# Substitutions in a minibinder against citrate lyase holo-[acyl-carrier protein] synthase

The target was citrate lyase holo-[acyl-carrier protein] synthase from Ilyobacter. Its site spanned an N-terminal helix, strand residues and neighbouring loops and helices, mixing hydrophobic patches with many charged side chains.

Target sequence: MKIKNINPIDILNARENRVRLQESLSKKYRFPFIALRTNYPGLDKNNFVANDIASIMNNECHRIFENKIIHNETLNSFEGLVYLMFIKEDPVNIKKSMIDLEKNHPLGRLVDIDVYKDDSQGISRSQLNLPKRKCFICENDAHICVRSRAHSLDELIKYIHISYENFKKNEVKK

The starting minibinder had 63 residues, forming three helices and a C-terminal tail.

Starting sequence: NALERLVERLLAQARRQRNPDLAERIDALLQRVRRGEYAGAIAEVEDFAEELFVNNPGVGEAQ

Here is the predicted structure of the unmutated complex.
Amino acid sequence: MKIKNINPIDILNARENRVRLQESLSKKYRFPFIALRTNYPGLDKNNFVANDIASIMNNECHRIFENKIIHNETLNSFEGLVYLMFIKEDPVNIKKSMIDLEKNHPLGRLVDIDVYKDDSQGISRSQLNLPKRKCFICENDAHICVRSRAHSLDELIKYIHISYENFKKNEVKK
Amino acid sequence: NALERLVERLLAQARRQRNPDLAERIDALLQRVRRGEYAGAIAEVEDFAEELFVNNPGVGEAQ
Repeated sequence: MKIKNINPIDILNARENRVRLQESLSKKYRFPFIALRTNYPGLDKNNFVANDIASIMNNECHRIFENKIIHNETLNSFEGLVYLMFIKEDPVNIKKSMIDLEKNHPLGRLVDIDVYKDDSQGISRSQLNLPKRKCFICENDAHICVRSRAHSLDELIKYIHISYENFKKNEVKK
Repeated sequence: NALERLVERLLAQARRQRNPDLAERIDALLQRVRRGEYAGAIAEVEDFAEELFVNNPGVGEAQ
């Protein structure tokens, strides 16, 4: 029932379910994988804009890896859409490709693309001696903006929606 | 107890997000709950859950 209030525990439950599924799939396929989702703030993460951003970026990952994707899953939950892709490729190369995609695609800073070499802890930029991920509004380290609440929820949502609408407008012109 | 388990779940999530400052703060709450010190704990749980899931300007597990 979509009319009930969403609380943060609903999102926690959805994430925990996803982590359990990732562990199960990782044991079955034994390849590195990515988890892709939109970094949409607030409790209402399963919305059209967030989901279309994730879908667009999932298509980009499919173009990059093509036949190396040996299995994929689409999850629909309180987290919004989450795309899992198991990829027959070196996990460090996957991470580098995803950092490039996040940097270079107009919507890339709005998504979270987690890369796991197995069901353990994901690969980080610091493990590759790269700078931390920046806030998509102000260029500070993203953790600083979260802790200090430097941006209101309305400001964050507005930024995401403007970026999405600009992307869609430019795609229509092509 | 149910509260302790919930705080443990939040701590696990903060660690998955690679947020050591948040993880340290949640761990401090966990230790108080384990000692039976429940004053304000529910409100703190709600605040931590909001910090984990609501205000997220590009912070995620892909750091």

All structures and changes in binding described here were predicted, not measured. Each step was compared with the parent sequence, the best design up to that point.

## Step 1: D21L and N55K

This pair scored level with the parent sequence and was not kept. In helix 2, leucine replaced a salt bridge to target R147 with packing against it. In the tail, lysine brought a positive charge near target R149, which asparagine had only grazed.

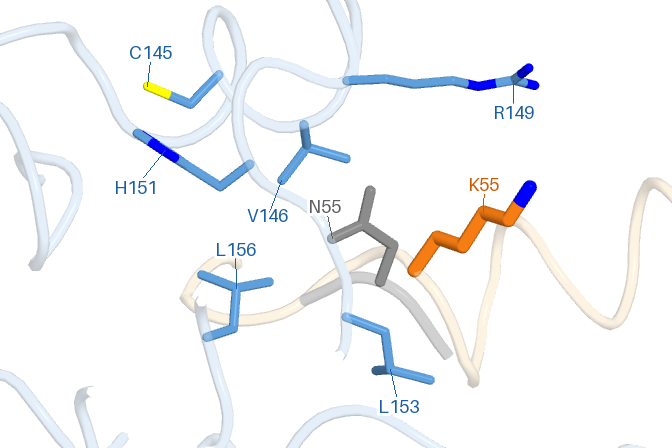
N55K near target V146, R149 and H151, with the old side chain gray, the new one orange and target residues blue. The close-ups each come from a single predicted structure, whose polar contacts are dashed; the text goes by what most predictions agree on, which may be fewer bonds.

## Step 2: Q13Y

Q13Y was predicted to diminish binding and was dropped. The glutamine in helix 1 had brushed target L12 and R15, whereas tyrosine packed against R15 and hydrogen-bonded to it. These added contacts did not explain the decline.

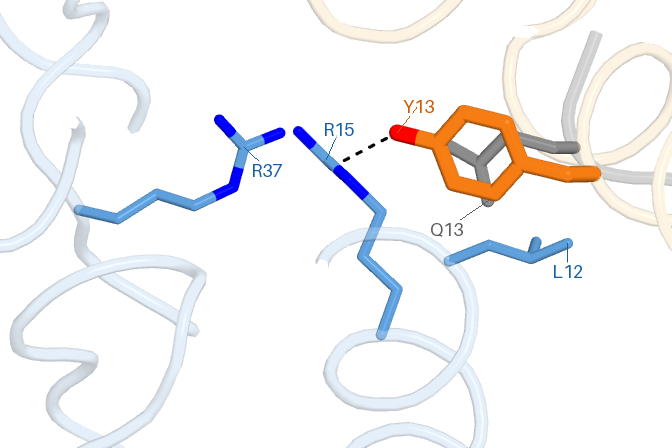
Q13Y with target L12, R15 and R37.

## Step 3: Q13V

Valine at the same position scored far below the parent sequence and was discarded. It also packed against target R15, but binder R16 left target V19 and approached the like-charged R15, while binder R18 lost target Q121 and G122. Both replacements suggested that flexible, polar glutamine fitted here better than a more rigid, hydrophobic side chain.

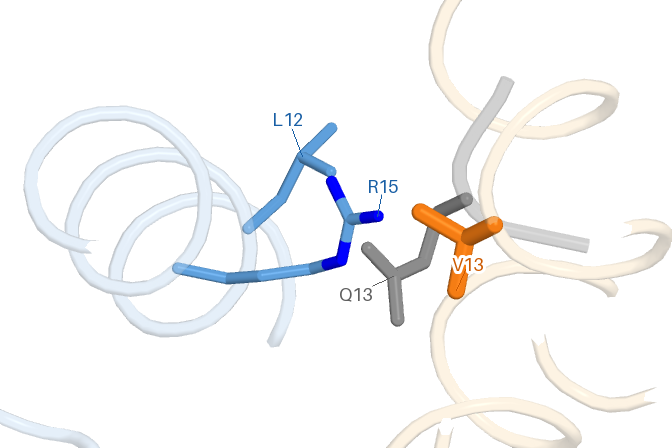
Q13V with target L12 and R15.

## Step 4: R16E

R16E was predicted to diminish binding sharply and was rejected. The arginine in helix 1 had rested against target V19, and with glutamate no reliable complex could be modelled. Losing that packing and placing an acid near target E16 may both have mattered.

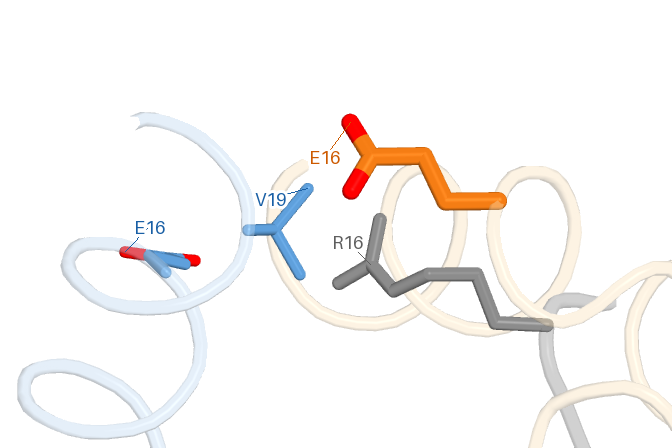
R16E with target E16 and V19.

## Step 5: R16G and A49P

Together these scored far below the parent sequence and were abandoned. Again, the binder's placement was uncertain. Glycine removed the side chain that had met target V19, and proline replaced a helix 3 alanine that had touched target P8. Both residues tend to destabilize helices, so either could have been responsible.

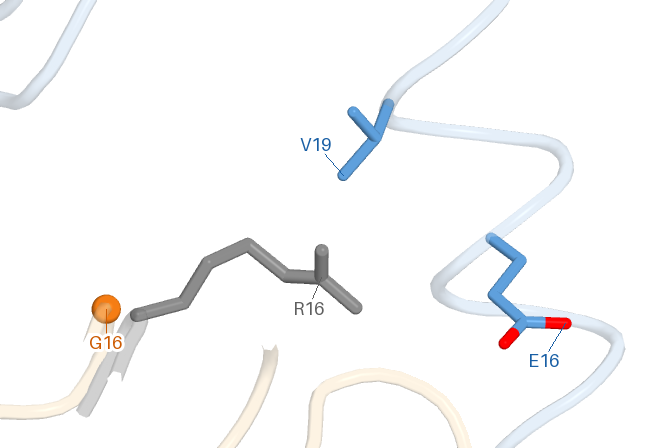
R16G near target E16 and V19, with the variant laid onto the earlier design's pose.

## Step 6: R25Y

The R25Y variant scored below the parent sequence and was set aside. Tyrosine removed a positive charge in helix 2 near target R147 but found no stable partner. Binder Q17 gained a hydrogen bond to target R15, while binder R18 lost target Q121 and G122. Relieving an apparent repulsion brought no net benefit.

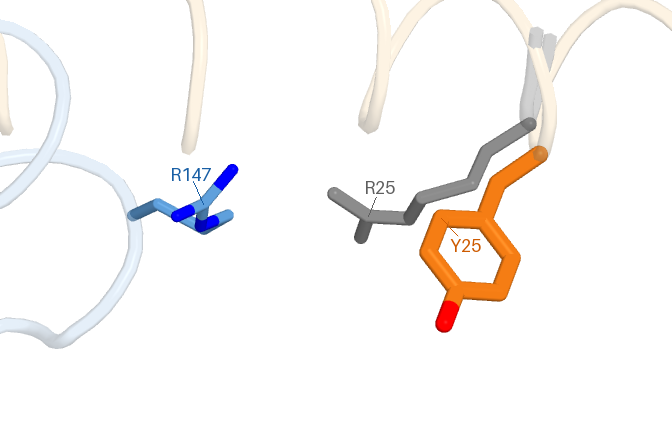
R25Y with target R147.

## Step 7: E61N

E61N was predicted to diminish binding, so the glutamate stayed. This tail residue had formed a salt bridge with target R18 and a hydrogen bond with target Y116, despite lying near the acidic target D114. Asparagine kept neither, making a backbone hydrogen bond to D114 instead. The lost interactions probably outweighed new contacts elsewhere.

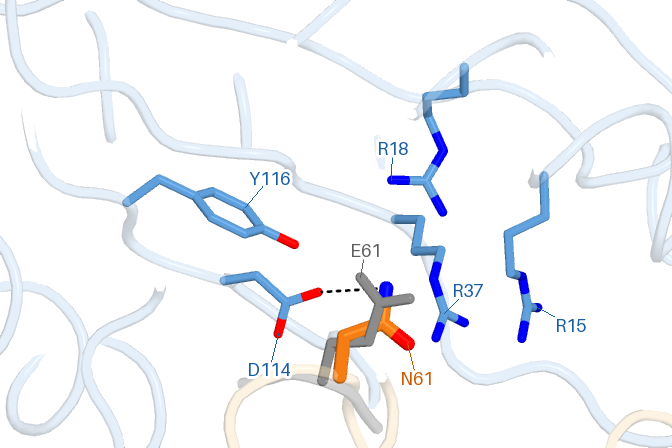
E61N with target R15, R18, D114 and Y116.

## Step 8: N55R and P57V

These tail substitutions were predicted to boost binding, and both entered the parent sequence. Arginine packed against target R149 despite their like charges, where asparagine had made little contact. Proline had lain against target V146 and L156, whereas valine kept L156 and reached target N39, P41 and F136. A better fit to this largely nonpolar patch was a plausible cause, although neither substitution was tested alone.

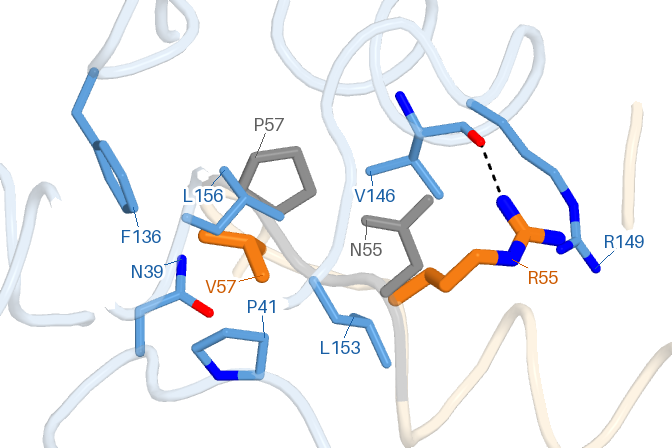
N55R and P57V with target P41, F136, R149 and L156.

## Step 9: R9N and R18L

This combination scored far below the new parent sequence and was discarded. In helix 1, asparagine packed against target L12 and E16 but lost arginine's salt bridge to E16 and hydrogen bond to target N13. In the following loop, leucine gave up a hydrogen bond to the target G122 backbone and packing on target S124. The two effects could not be separated.

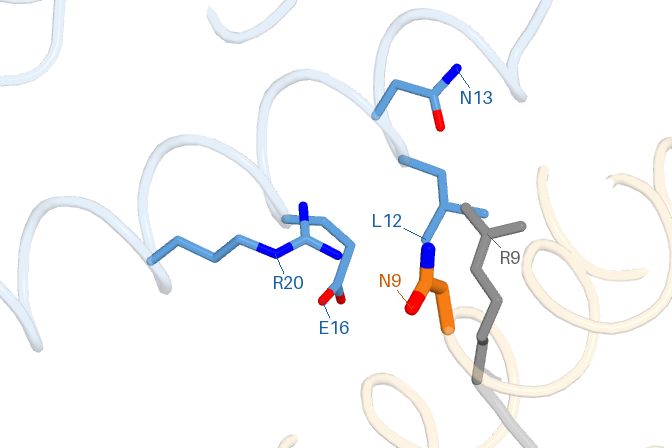
R9N with target L12, N13 and E16.

## Step 10: Q63N

Q63N left predicted binding essentially unchanged and was not adopted. The shorter terminal residue preserved the backbone hydrogen bond with target R125 and traded packing on target R133 for further hydrogen bonding to R125. The backbone contact may have mattered more than side-chain length.

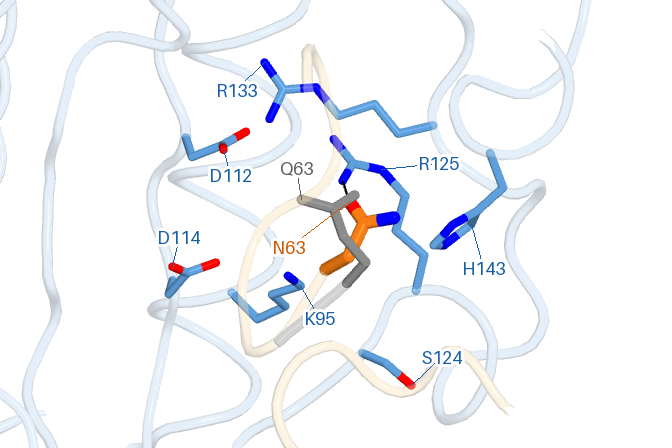
Q63N with target R125 and R133.

## Step 11: R9Y and E50D

A large drop in binding was predicted for this pair, which was rejected. Tyrosine packed against target L12 and R15 but lost arginine's polar links to target N13 and E16, and binder R5 took up a salt bridge with E16. In helix 3, aspartate touched target P8, whereas glutamate had formed a salt bridge with target R149. As in step 9, losing binder R9 accompanied a steep decline, but its role was not isolated.

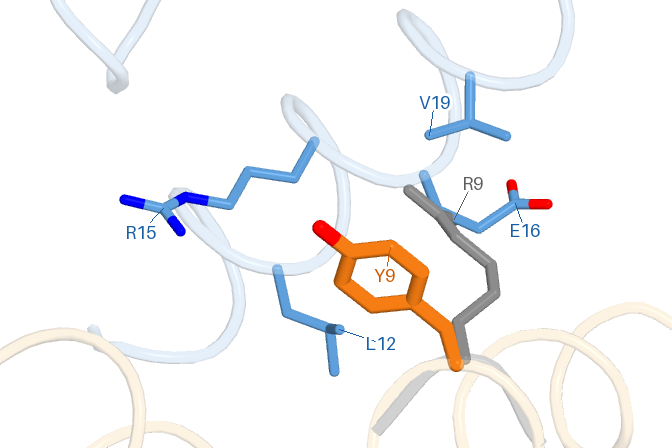
R9Y with target L12, R15 and E16, with the old binder laid onto the new pose.

## Step 12: A49L

A49L scored above the parent sequence and was carried forward. Alanine in helix 3 had reached only target P8, while leucine covered target I9 as well. The larger side chain probably buried more of this hydrophobic surface.

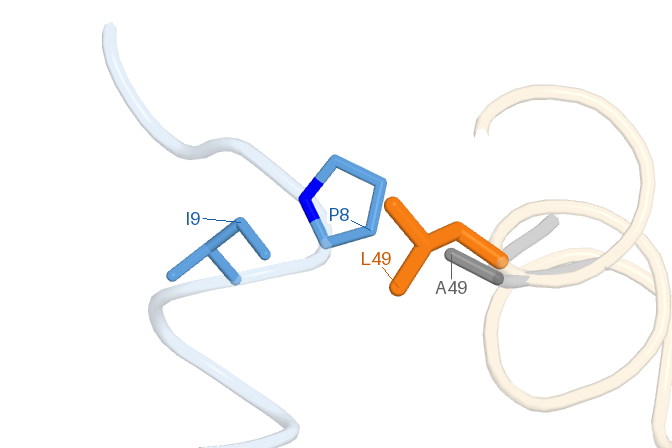
A49L with target P8 and I9.

## Step 13: D21E and V54I

Predicted binding held steady with these substitutions, and neither was kept. Glutamate preserved aspartate's salt bridge to target R147. In helix 3, isoleucine matched valine's packing on target G42, L43 and L153 and its backbone hydrogen bond to G42.

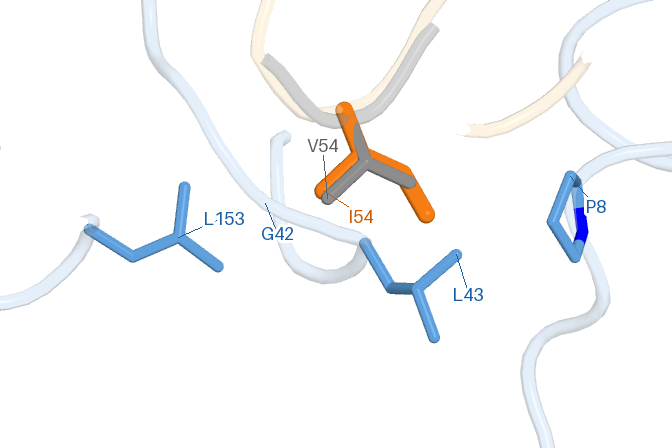
V54I with target G42, L43 and L153.

## Step 14: V54I

Alone, V54I also scored on a par with the parent sequence, and valine remained. The extra carbon reached no new target residue, suggesting that either branched side chain served this patch.

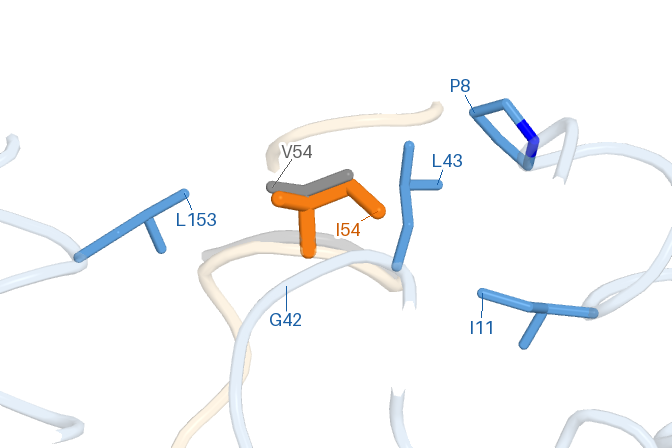
V54I on its own with target G42, L43 and L153.

## Step 15: N56D

N56D made no appreciable difference to predicted binding and was not retained. Asparagine in the tail had only skimmed the target, whereas aspartate formed salt bridges with target R15 and K45. The cost of stripping water from these charges may have offset their attraction.

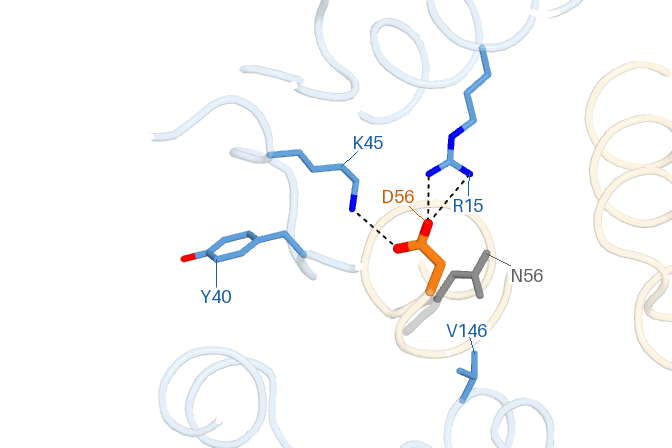
N56D with target R15 and K45.

## Step 16: R18Y

R18Y scored about even with the parent sequence and was not adopted. Tyrosine lost arginine's hydrogen bond to the target G122 backbone and its packing on target S124, making only glancing contacts. Those interactions therefore seemed dispensable, pointing tentatively to R9N as the larger problem in step 9.

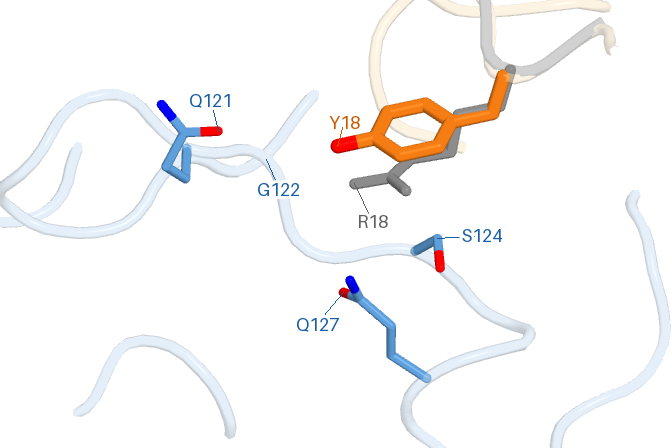
R18Y with target G122 and S124.

## The final design

The best design came from step 12 and carried A49L, N55R and P57V. It scored far above the starting design, and its interface was modelled with confidence.

Final sequence: NALERLVERLLAQARRQRNPDLAERIDALLQRVRRGEYAGAIAEVEDFLEELFVRNVGVGEAQ

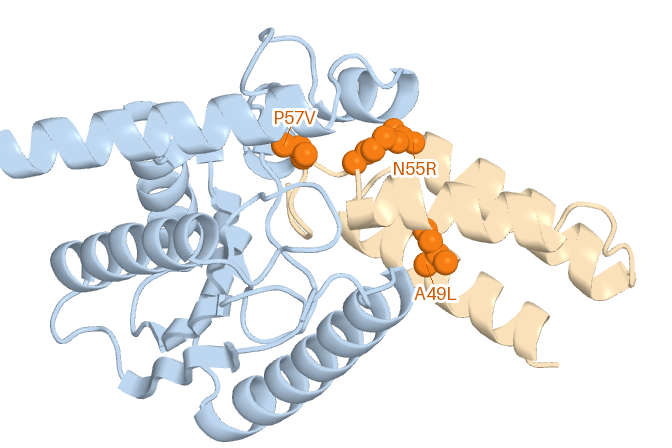
The final complex, with the target pale blue, the binder pale orange and side chains that differ from the start as orange spheres.

## What this target wants from a binder

The predictions favored hydrophobic packing from helix 3 and the tail: leucine at binder position 49 against target P8 and I9, and valine or isoleucine at 54 against target L43 and L153. Binder F53, never varied, covered target I11 and L12. Valine at 57, facing target P41, F136 and L156, was favored together with arginine at 55.

They also favored keeping binder R16 against target V19, Q13 beside target R15, E61 paired with target R18 and Y116, and R25 near target R147. Binder R9 opposite target N13 and E16 appeared important, though it was only changed in pairs. Binder positions 18, 21, 56 and 63 tolerated some change.

The substitutions to avoid, by these predictions, were an acid at 16, tyrosine or valine at 13, tyrosine at 25 and asparagine at 61. Adding a salt bridge or removing a like-charge pair did not by itself boost predicted binding.